A surface built from helices and loops, with charged and nonpolar side chains close together, poses a problem of compensation: whatever water a binder displaces must be paid for by close fit or new hydrogen bonds. Here the surface belonged to an ERCC3/RAD25/XPB helicase C-terminal domain-containing protein from Pelotomaculum, and the binder was a 121-residue nanobody.

The target sequence was: MARADGKGNLVFALIGPKWYEILPRTLERLGFQIPVTCYEIKVPLEGVDKEKYENERNWRKLRRIAAGNKRKKSILSHLLAAFWTKKVIIVSYYRNLAEEAGNEHQIPVIAKAVVCQYLQQLLDDFNQGKITRLIGTSAIEKLPVENCEIMIALSYQQGSKREEYLRLGKIIKNNRRVNRGFLYSLVSAKSIEEEDYSKRRRWLINYGYRYRILSVEELLEGDITDEAD

The starting nanobody was: QVQLQESGGGLVQAGGSLRLSCAASGRTDSIFAMGWFRQAPGTEREFVAAILWSGGTTYYADSVKGRFTISIDKAKNTVYLQMNSLKPEDTAVYYCAAMGPQLPGGGEDYWGQGTQVTVSS

The predicted pose of the binder on its target:
Amino acid sequence: MARADGKGNLVFALIGPKWYEILPRTLERLGFQIPVTCYEIKVPLEGVDKEKYENERNWRKLRRIAAGNKRKKSILSHLLAAFWTKKVIIVSYYRNLAEEAGNEHQIPVIAKAVVCQYLQQLLDDFNQGKITRLIGTSAIEKLPVENCEIMIALSYQQGSKREEYLRLGKIIKNNRRVNRGFLYSLVSAKSIEEEDYSKRRRWLINYGYRYRILSVEELLEGDITDEAD
Amino acid sequence: QVQLQESGGGLVQAGGSLRLSCAASGRTDSIFAMGWFRQAPGTEREFVAAILWSGGTTYYADSVKGRFTISIDKAKNTVYLQMNSLKPEDTAVYYCAAMGPQLPGGGEDYWGQGTQVTVSS
């Protein structure tokens, strides 16, 4: 079937699982074993959020509406429960969304990279495993956070290739029990976030990260930690 | 401070059922979620099931989906794990857990002392 040239996102989604399965074997054969698996979760815009999105034309406001997709809240709750015993960092480009999640889930929020006694105690506690949850804006990427097992991105974080490596470098460093970490990106379906994430997806796949696109239904029905090998 | 007390463990034949209970006391108004974990000898503690305190949303490990059901009675501050179609590989010490806020100086996750479940062939 020939595809219209302007529908690259549709074609990519249809072959995503197939593309994902082939890539890890290719990278192993070339000697690149990548320690991070990336899941992109397609989250529908519904109700008021969908109406607001369809009636907006300003691209900055569209990004904010998509990032604030309320359906993402239930997905975040699901992931936090599934990863109860894991060290998790949640990231949001928008400070207000980070603070909302922190209040809802009783997790400390790091919105500024200004070191003080309180921030230093949080970092020490997380790095020692005394606390297992942190929420941050992009400011957390500049901080010495170590041994994160799961990262959950609530919104797109635009950045260079170097910034992507720094962000992912927080996921796994010397984890002797597990040689891979997991990045879950919550992407509002049929929104500007899909275009933004397609660029990020390309970079991640090109550097050998295992990448899989899931619907909400697939996420909720699947064992997110029981994937074969 | 939250205190957790499990009950309901025991010995059962394969294919049988057990119901575990976990009563929470103390500062239960800070609980975000409750759940069950298990640990067999020589293995790491593994997640079994969890339930969100306010919304009632449930989560299950793949190995127990369709066989185990977690539920909550807020009036009694008690979470239950109904375990059906039990298998010998379900044999473990089952721990109740409650998730609280993540505060400097250590998180406020709480654990019970565990209850033994043994499933014979």

Nothing was measured at the bench, and every structure and outcome below was computed. Residues are numbered sequentially along each chain, without an antibody numbering scheme. Each mutant was made from and compared with the best design so far, called the reference. At first this was the starting nanobody, which had no reliable placement on the target.

G106P, in CDR3, was predicted to be unfavorable for binding. Proline restricts a backbone that glycine leaves flexible, but neither version could be placed with confidence, so no contact explained the decline. Gly106 stayed.

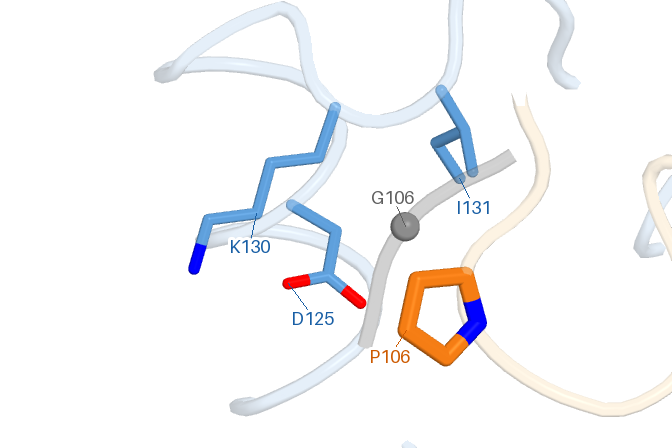
The G106P site, with the old residue in gray, the new one in orange, and target Asp125, Lys130 and Ile131 in blue. Each close-up shows one of several predicted models, with close polar atoms joined by dashes; the text follows the consensus of the predictions, so the two can differ.

Relative to the reference, S54I greatly strengthened the predicted association. The nanobody now took up a defined position, yet Ile54, in CDR2, made no consistent contact with the target. The branched side chain may have acted indirectly by shaping its loop, although the contacts did not establish this. The mutant became the reference.

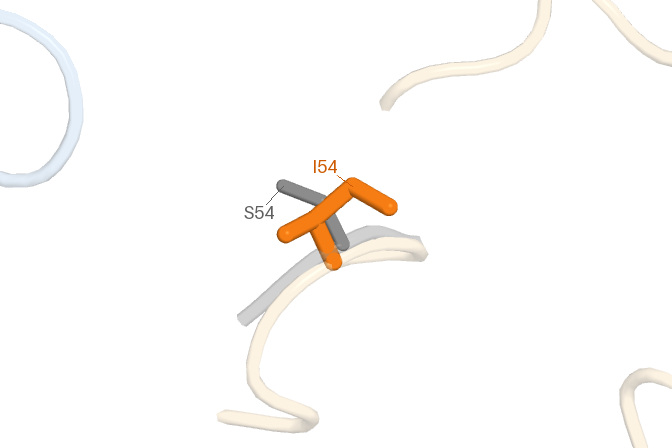
The S54I site, with the old binder laid onto the new pose and no target residue near enough to be drawn.

Should M99R be adopted, the calculation indicated, the target would be held far more weakly. Met99, in CDR3, had rested against target Trp84 and Arg133. Arginine still met Trp84 and hydrogen-bonded to its backbone, but brought a positive charge close to Arg133. The nanobody also shifted, parting its Leu52 from target Ser77 and Ala81 and its Tyr59 from target Ala82. In this background, the displacement probably cost more than the new bond returned. Met99 was kept.

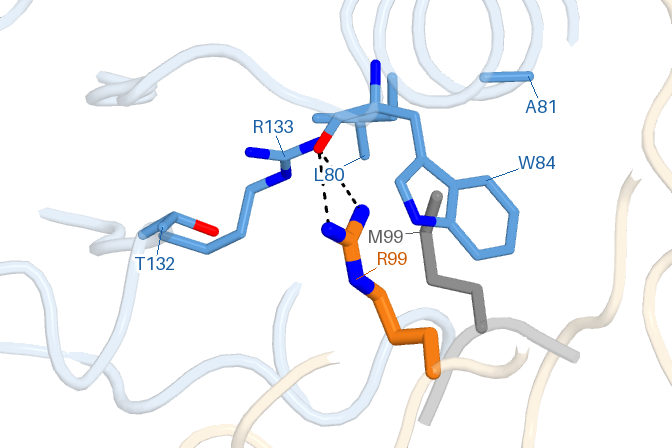
M99R beside target Leu80, Ala81, Trp84, Thr132 and Arg133.

Against the target, Q102L made for a far worse predicted binder. Gln102, in CDR3, had nestled among target Ile107, Pro108, Ile131 and Arg133. Its backbone paired with that of target Gln106, while its side chain hydrogen-bonded to the backbone of Thr132 and Arg133. With leucine, no dependable complex emerged. The partly nonpolar surroundings might have suited leucine, but it cannot satisfy backbone polar groups, which suggested that the amide was needed. Gln102 remained.

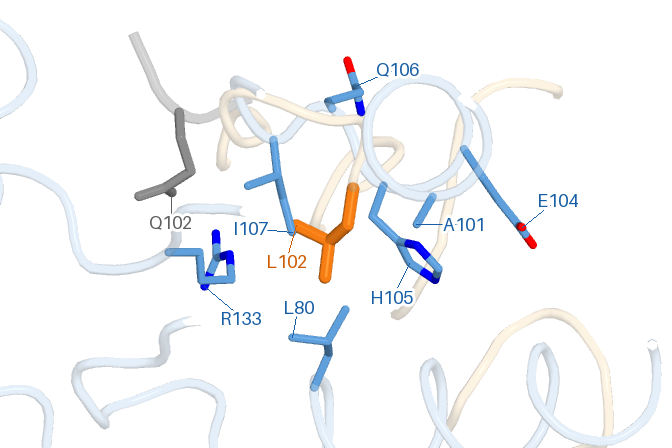
Q102L laid onto the earlier design's pose, with target residues including His105, Gln106, Ile107 and Arg133.

Were the binder to take on M99Q, the computed result would be a large loss of binding. Methionine's contacts with target Trp84 and Arg133 gave way to an uncertain placement of the whole nanobody. Glutamine has a similar reach, but its amide is costlier to strip of water and may have been a poorer neighbor for the indole ring. The reference was unchanged.

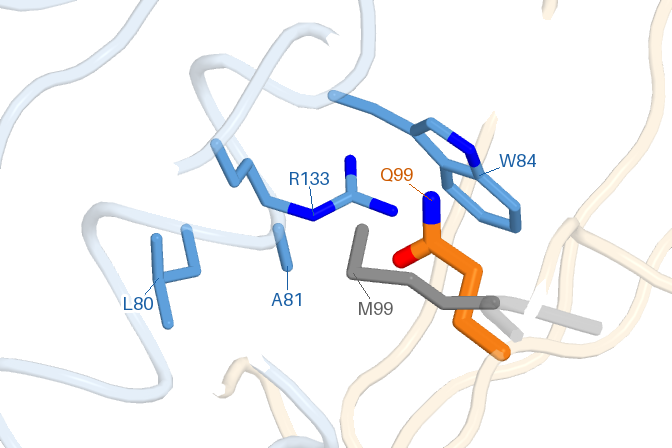
M99Q laid onto the earlier design's pose, near target Leu80, Ala81, Trp84 and Arg133.

G35L was strongly unfavorable for modelled binding. Gly35, at the end of CDR1, had only grazed target Trp84, and the leucine mutant found no settled position. A faint contact does not always mark a cavity to fill: glycine may have been leaving room for the tryptophan or for the binder side chains around it. Gly35 was retained.

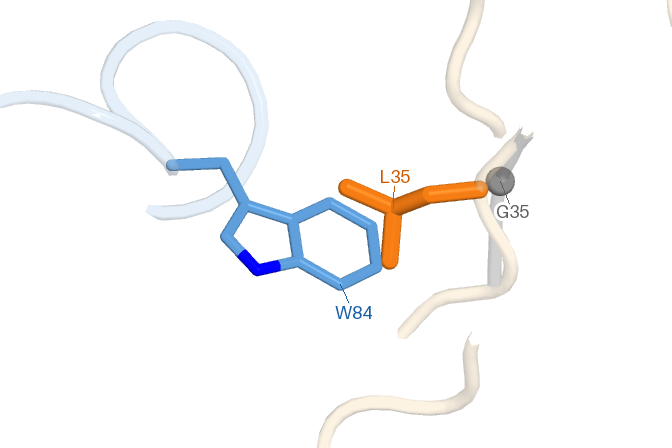
G35L laid onto the earlier design's pose, next to target Trp84.

Compared with the reference, L103Y sharply weakened the predicted association. Leu103, in CDR3, had lightly brushed target Asp125 and Ile131, whereas the tyrosine mutant could not be positioned reliably. Such marginal contacts hardly explained so large an effect, though the bigger ring may have disturbed the loop that presented Gln102. The mutation was dropped.

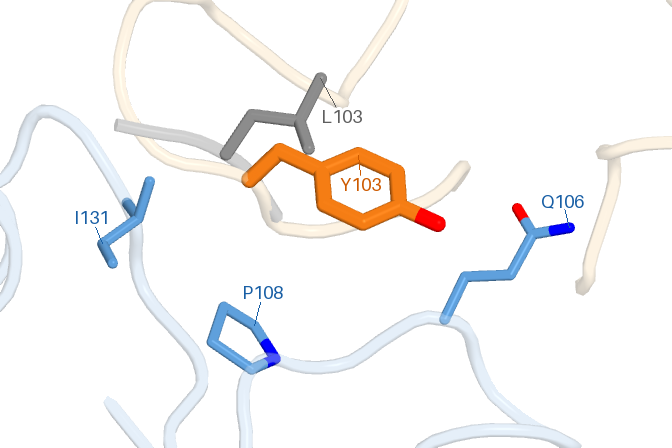
L103Y with target Gln106, Pro108 and Ile131.

With F32Y adopted, the target was expected to be held much more tightly. Phe32, in CDR1, had lain against target Leu80 and His105, while tyrosine lay against Ile107 instead. Binder Leu52 picked up contact with Leu80, and binder Asp62 left the like-charged target Asp226 and came against Asp223. A backbone hydrogen bond between binder Gly107 and target Lys130 was lost. The added hydroxyl had no evident bonding partner on the target, so the gain may have come from a broader resettling of the interface. This mutant, carrying S54I and F32Y, became the reference.

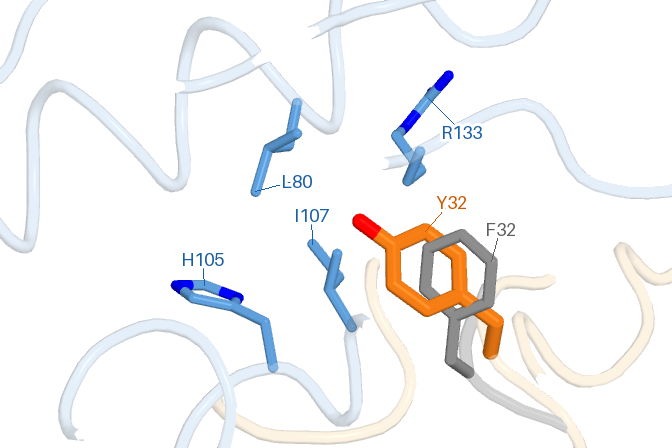
F32Y with target Leu80, His105, Ile107 and Arg133, the old binder laid onto the new pose.

Y59A made for a better binder in the prediction. Tyr59, in CDR2, had spanned His78, Ala81 and Ala82 on a target helix, and alanine kept the contacts with Ala81 and Ala82. Binder Thr57 now reached His78, and framework Phe47 met target Trp84. Binder Tyr32 exchanged its contact with target Ile107 for a hydrogen bond to His105. Binder Leu52 lost touch with target Leu80, and Asp62 was relieved of the nearby charge of target Asp223. Removing the bulky ring plausibly let the helix seat more comfortably. Y59A was carried forward into the new reference.

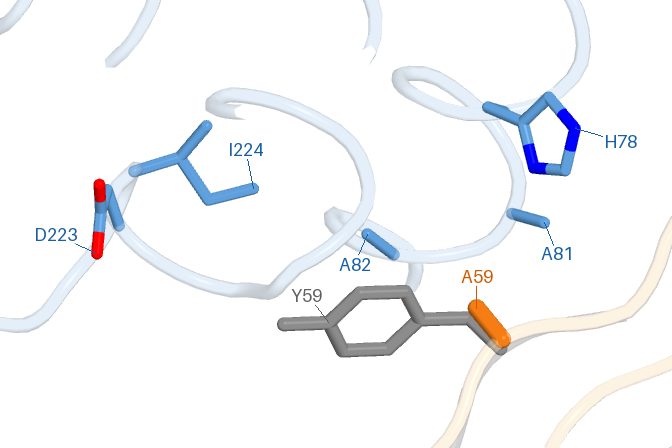
Y59A with target His78, Ala81, Ala82, Asp223 and Ile224.

Were the binder to take on G105S, essentially no change in binding would be expected. This CDR3 residue hydrogen-bonded to target Asp125 through its backbone, which serine could do as well as glycine. Binder Ala33 lost contact with target Trp84, and binder Asp62 lost its hydrogen bond to target Thr225, at no evident cost. The reference kept Gly105.

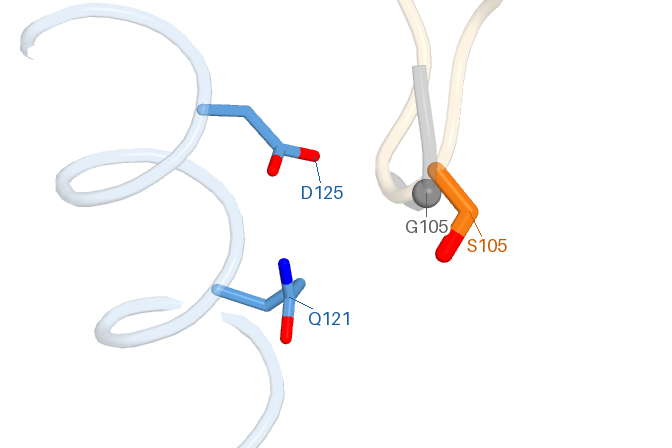
G105S beside target Gln121 and Asp125.

T57I was about neutral for predicted binding. Threonine and isoleucine, both branched at the beta carbon, each leaned from CDR2 onto target Ser77 and His78, suggesting that shape mattered more here than the hydroxyl. The bond from binder Asp62 to target Thr225 again disappeared without a clear penalty. Thr57 stayed.

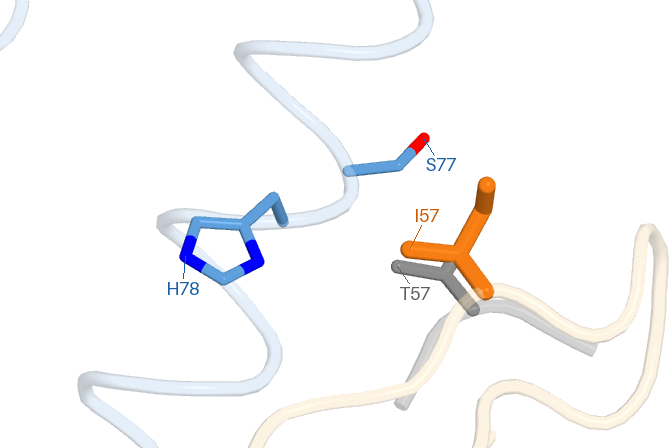
T57I beside target Ser77 and His78.

Relative to the current reference, M99R did not appreciably alter the computed association. Met99 by now touched only target Trp84. Arginine preserved that contact, again bonded to the Trp84 backbone and again approached target Arg133, while binder Asp62 moved against the like-charged target Asp223. This time the CDR2 contacts with the helix survived. The earlier penalty therefore seemed to depend on the surrounding design, since the apposed positive charges were present in both cases. With no gain, the mutation was not kept.

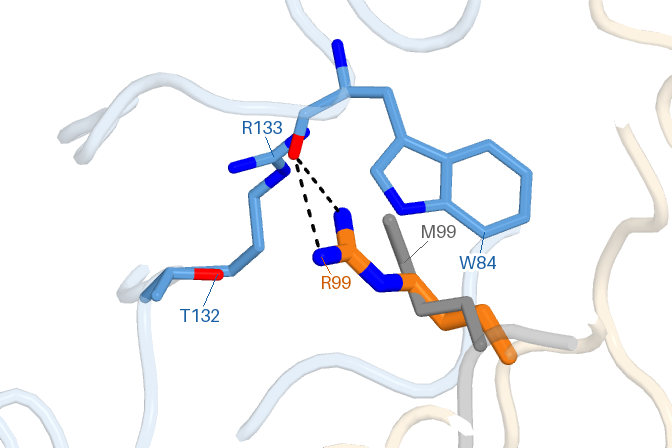
M99R with target Trp84, Thr132 and Arg133.

Should L52I be adopted, the target would be held about as tightly, according to the prediction. Both isomers contacted target Ser77 and Ala81 from CDR2, so this patch apparently accepted an aliphatic side chain with either branching pattern. Leu52 remained.

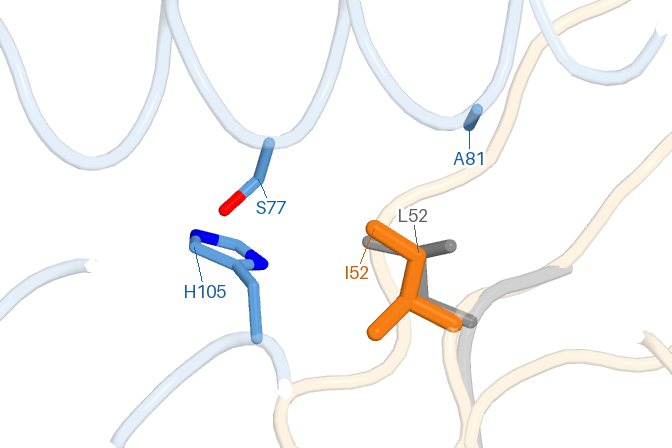
L52I with target Ser77, Ala81 and His105.

Against the target, G35S made for a much poorer modelled binder. Glycine had sat at the very edge of contact with target Trp84, and serine left the complex without a trustworthy arrangement. A small polar side chain had now fared like a large nonpolar one, which pointed to a need for either the empty space or the backbone freedom of glycine. The mutant was set aside.

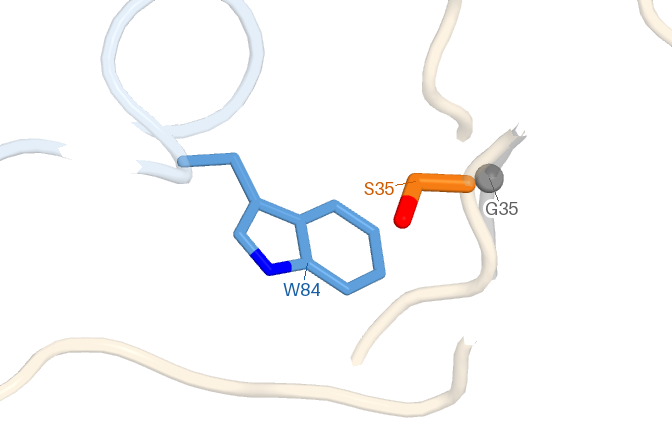
G35S laid onto the earlier design's pose, next to target Trp84.

Were the binder to take on Y32R, the predicted result would be a loss of binding. Tyr32 had both pressed against target His105 and hydrogen-bonded to it. Arginine lay against target Gln106 instead, and binder Phe47 lost contact with target Trp84. A flexible, charged chain apparently could not replace a rigid ring tipped with a hydroxyl. Tyr32 was kept.

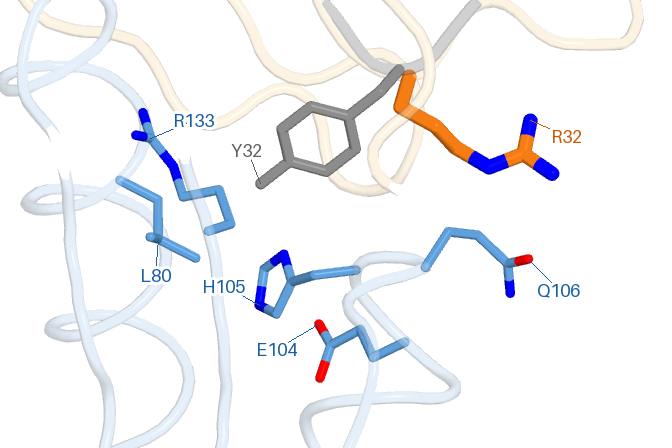
Y32R with target Leu80, Glu104, His105, Gln106 and Arg133.

The best design overall carried S54I, F32Y and Y59A. It had a confidently modelled interface and was predicted to bind far better than the starting nanobody.

Its sequence was: QVQLQESGGGLVQAGGSLRLSCAASGRTDSIYAMGWFRQAPGTEREFVAAILWIGGTTAYADSVKGRFTISIDKAKNTVYLQMNSLKPEDTAVYYCAAMGPQLPGGGEDYWGQGTQVTVSS

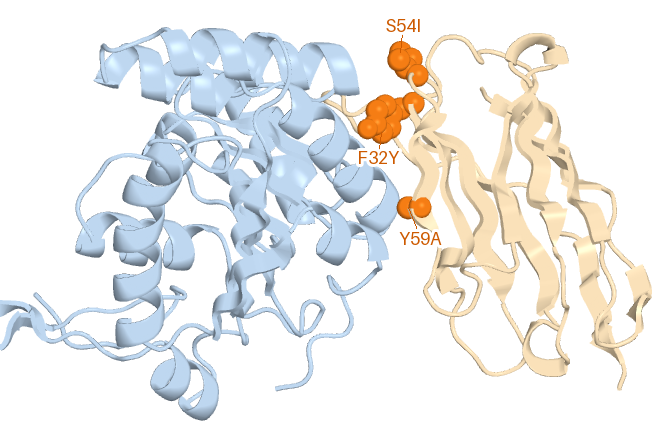
The whole final complex, with the target in pale blue, the binder in pale orange and the side chains changed by S54I, F32Y and Y59A as orange spheres.

Taken together, the predictions favored a largely nonpolar cradle for target Trp84. Binder Ala33, Phe37, Phe47, Ala50, Ala97 and Met99 lined it, Asp109 added a hydrogen bond, and position 35 was best left as glycine. Along the target helix from Ser77 to Ala82, they favored modest side chains: leucine or isoleucine at binder position 52, threonine or isoleucine at 57, and alanine over tyrosine at 59. Isoleucine was preferred to serine at 54, despite lacking a steady contact.

The favored polar anchors were binder Tyr32, paired with target His105, and binder Gln102, whose amide engaged the backbone of target Thr132 and Arg133. Nearby, binder Pro104 rested on target Tyr118, Gln121 and Leu122, and the backbone of a small residue at 105 bonded to target Asp125. The predictions argued against a side chain at 35, leucine at 102, tyrosine at 103, arginine at 32 and, in the starting design at least, proline at 106. At 99 they left methionine the safest choice, since glutamine was harmful and arginine at best neutral.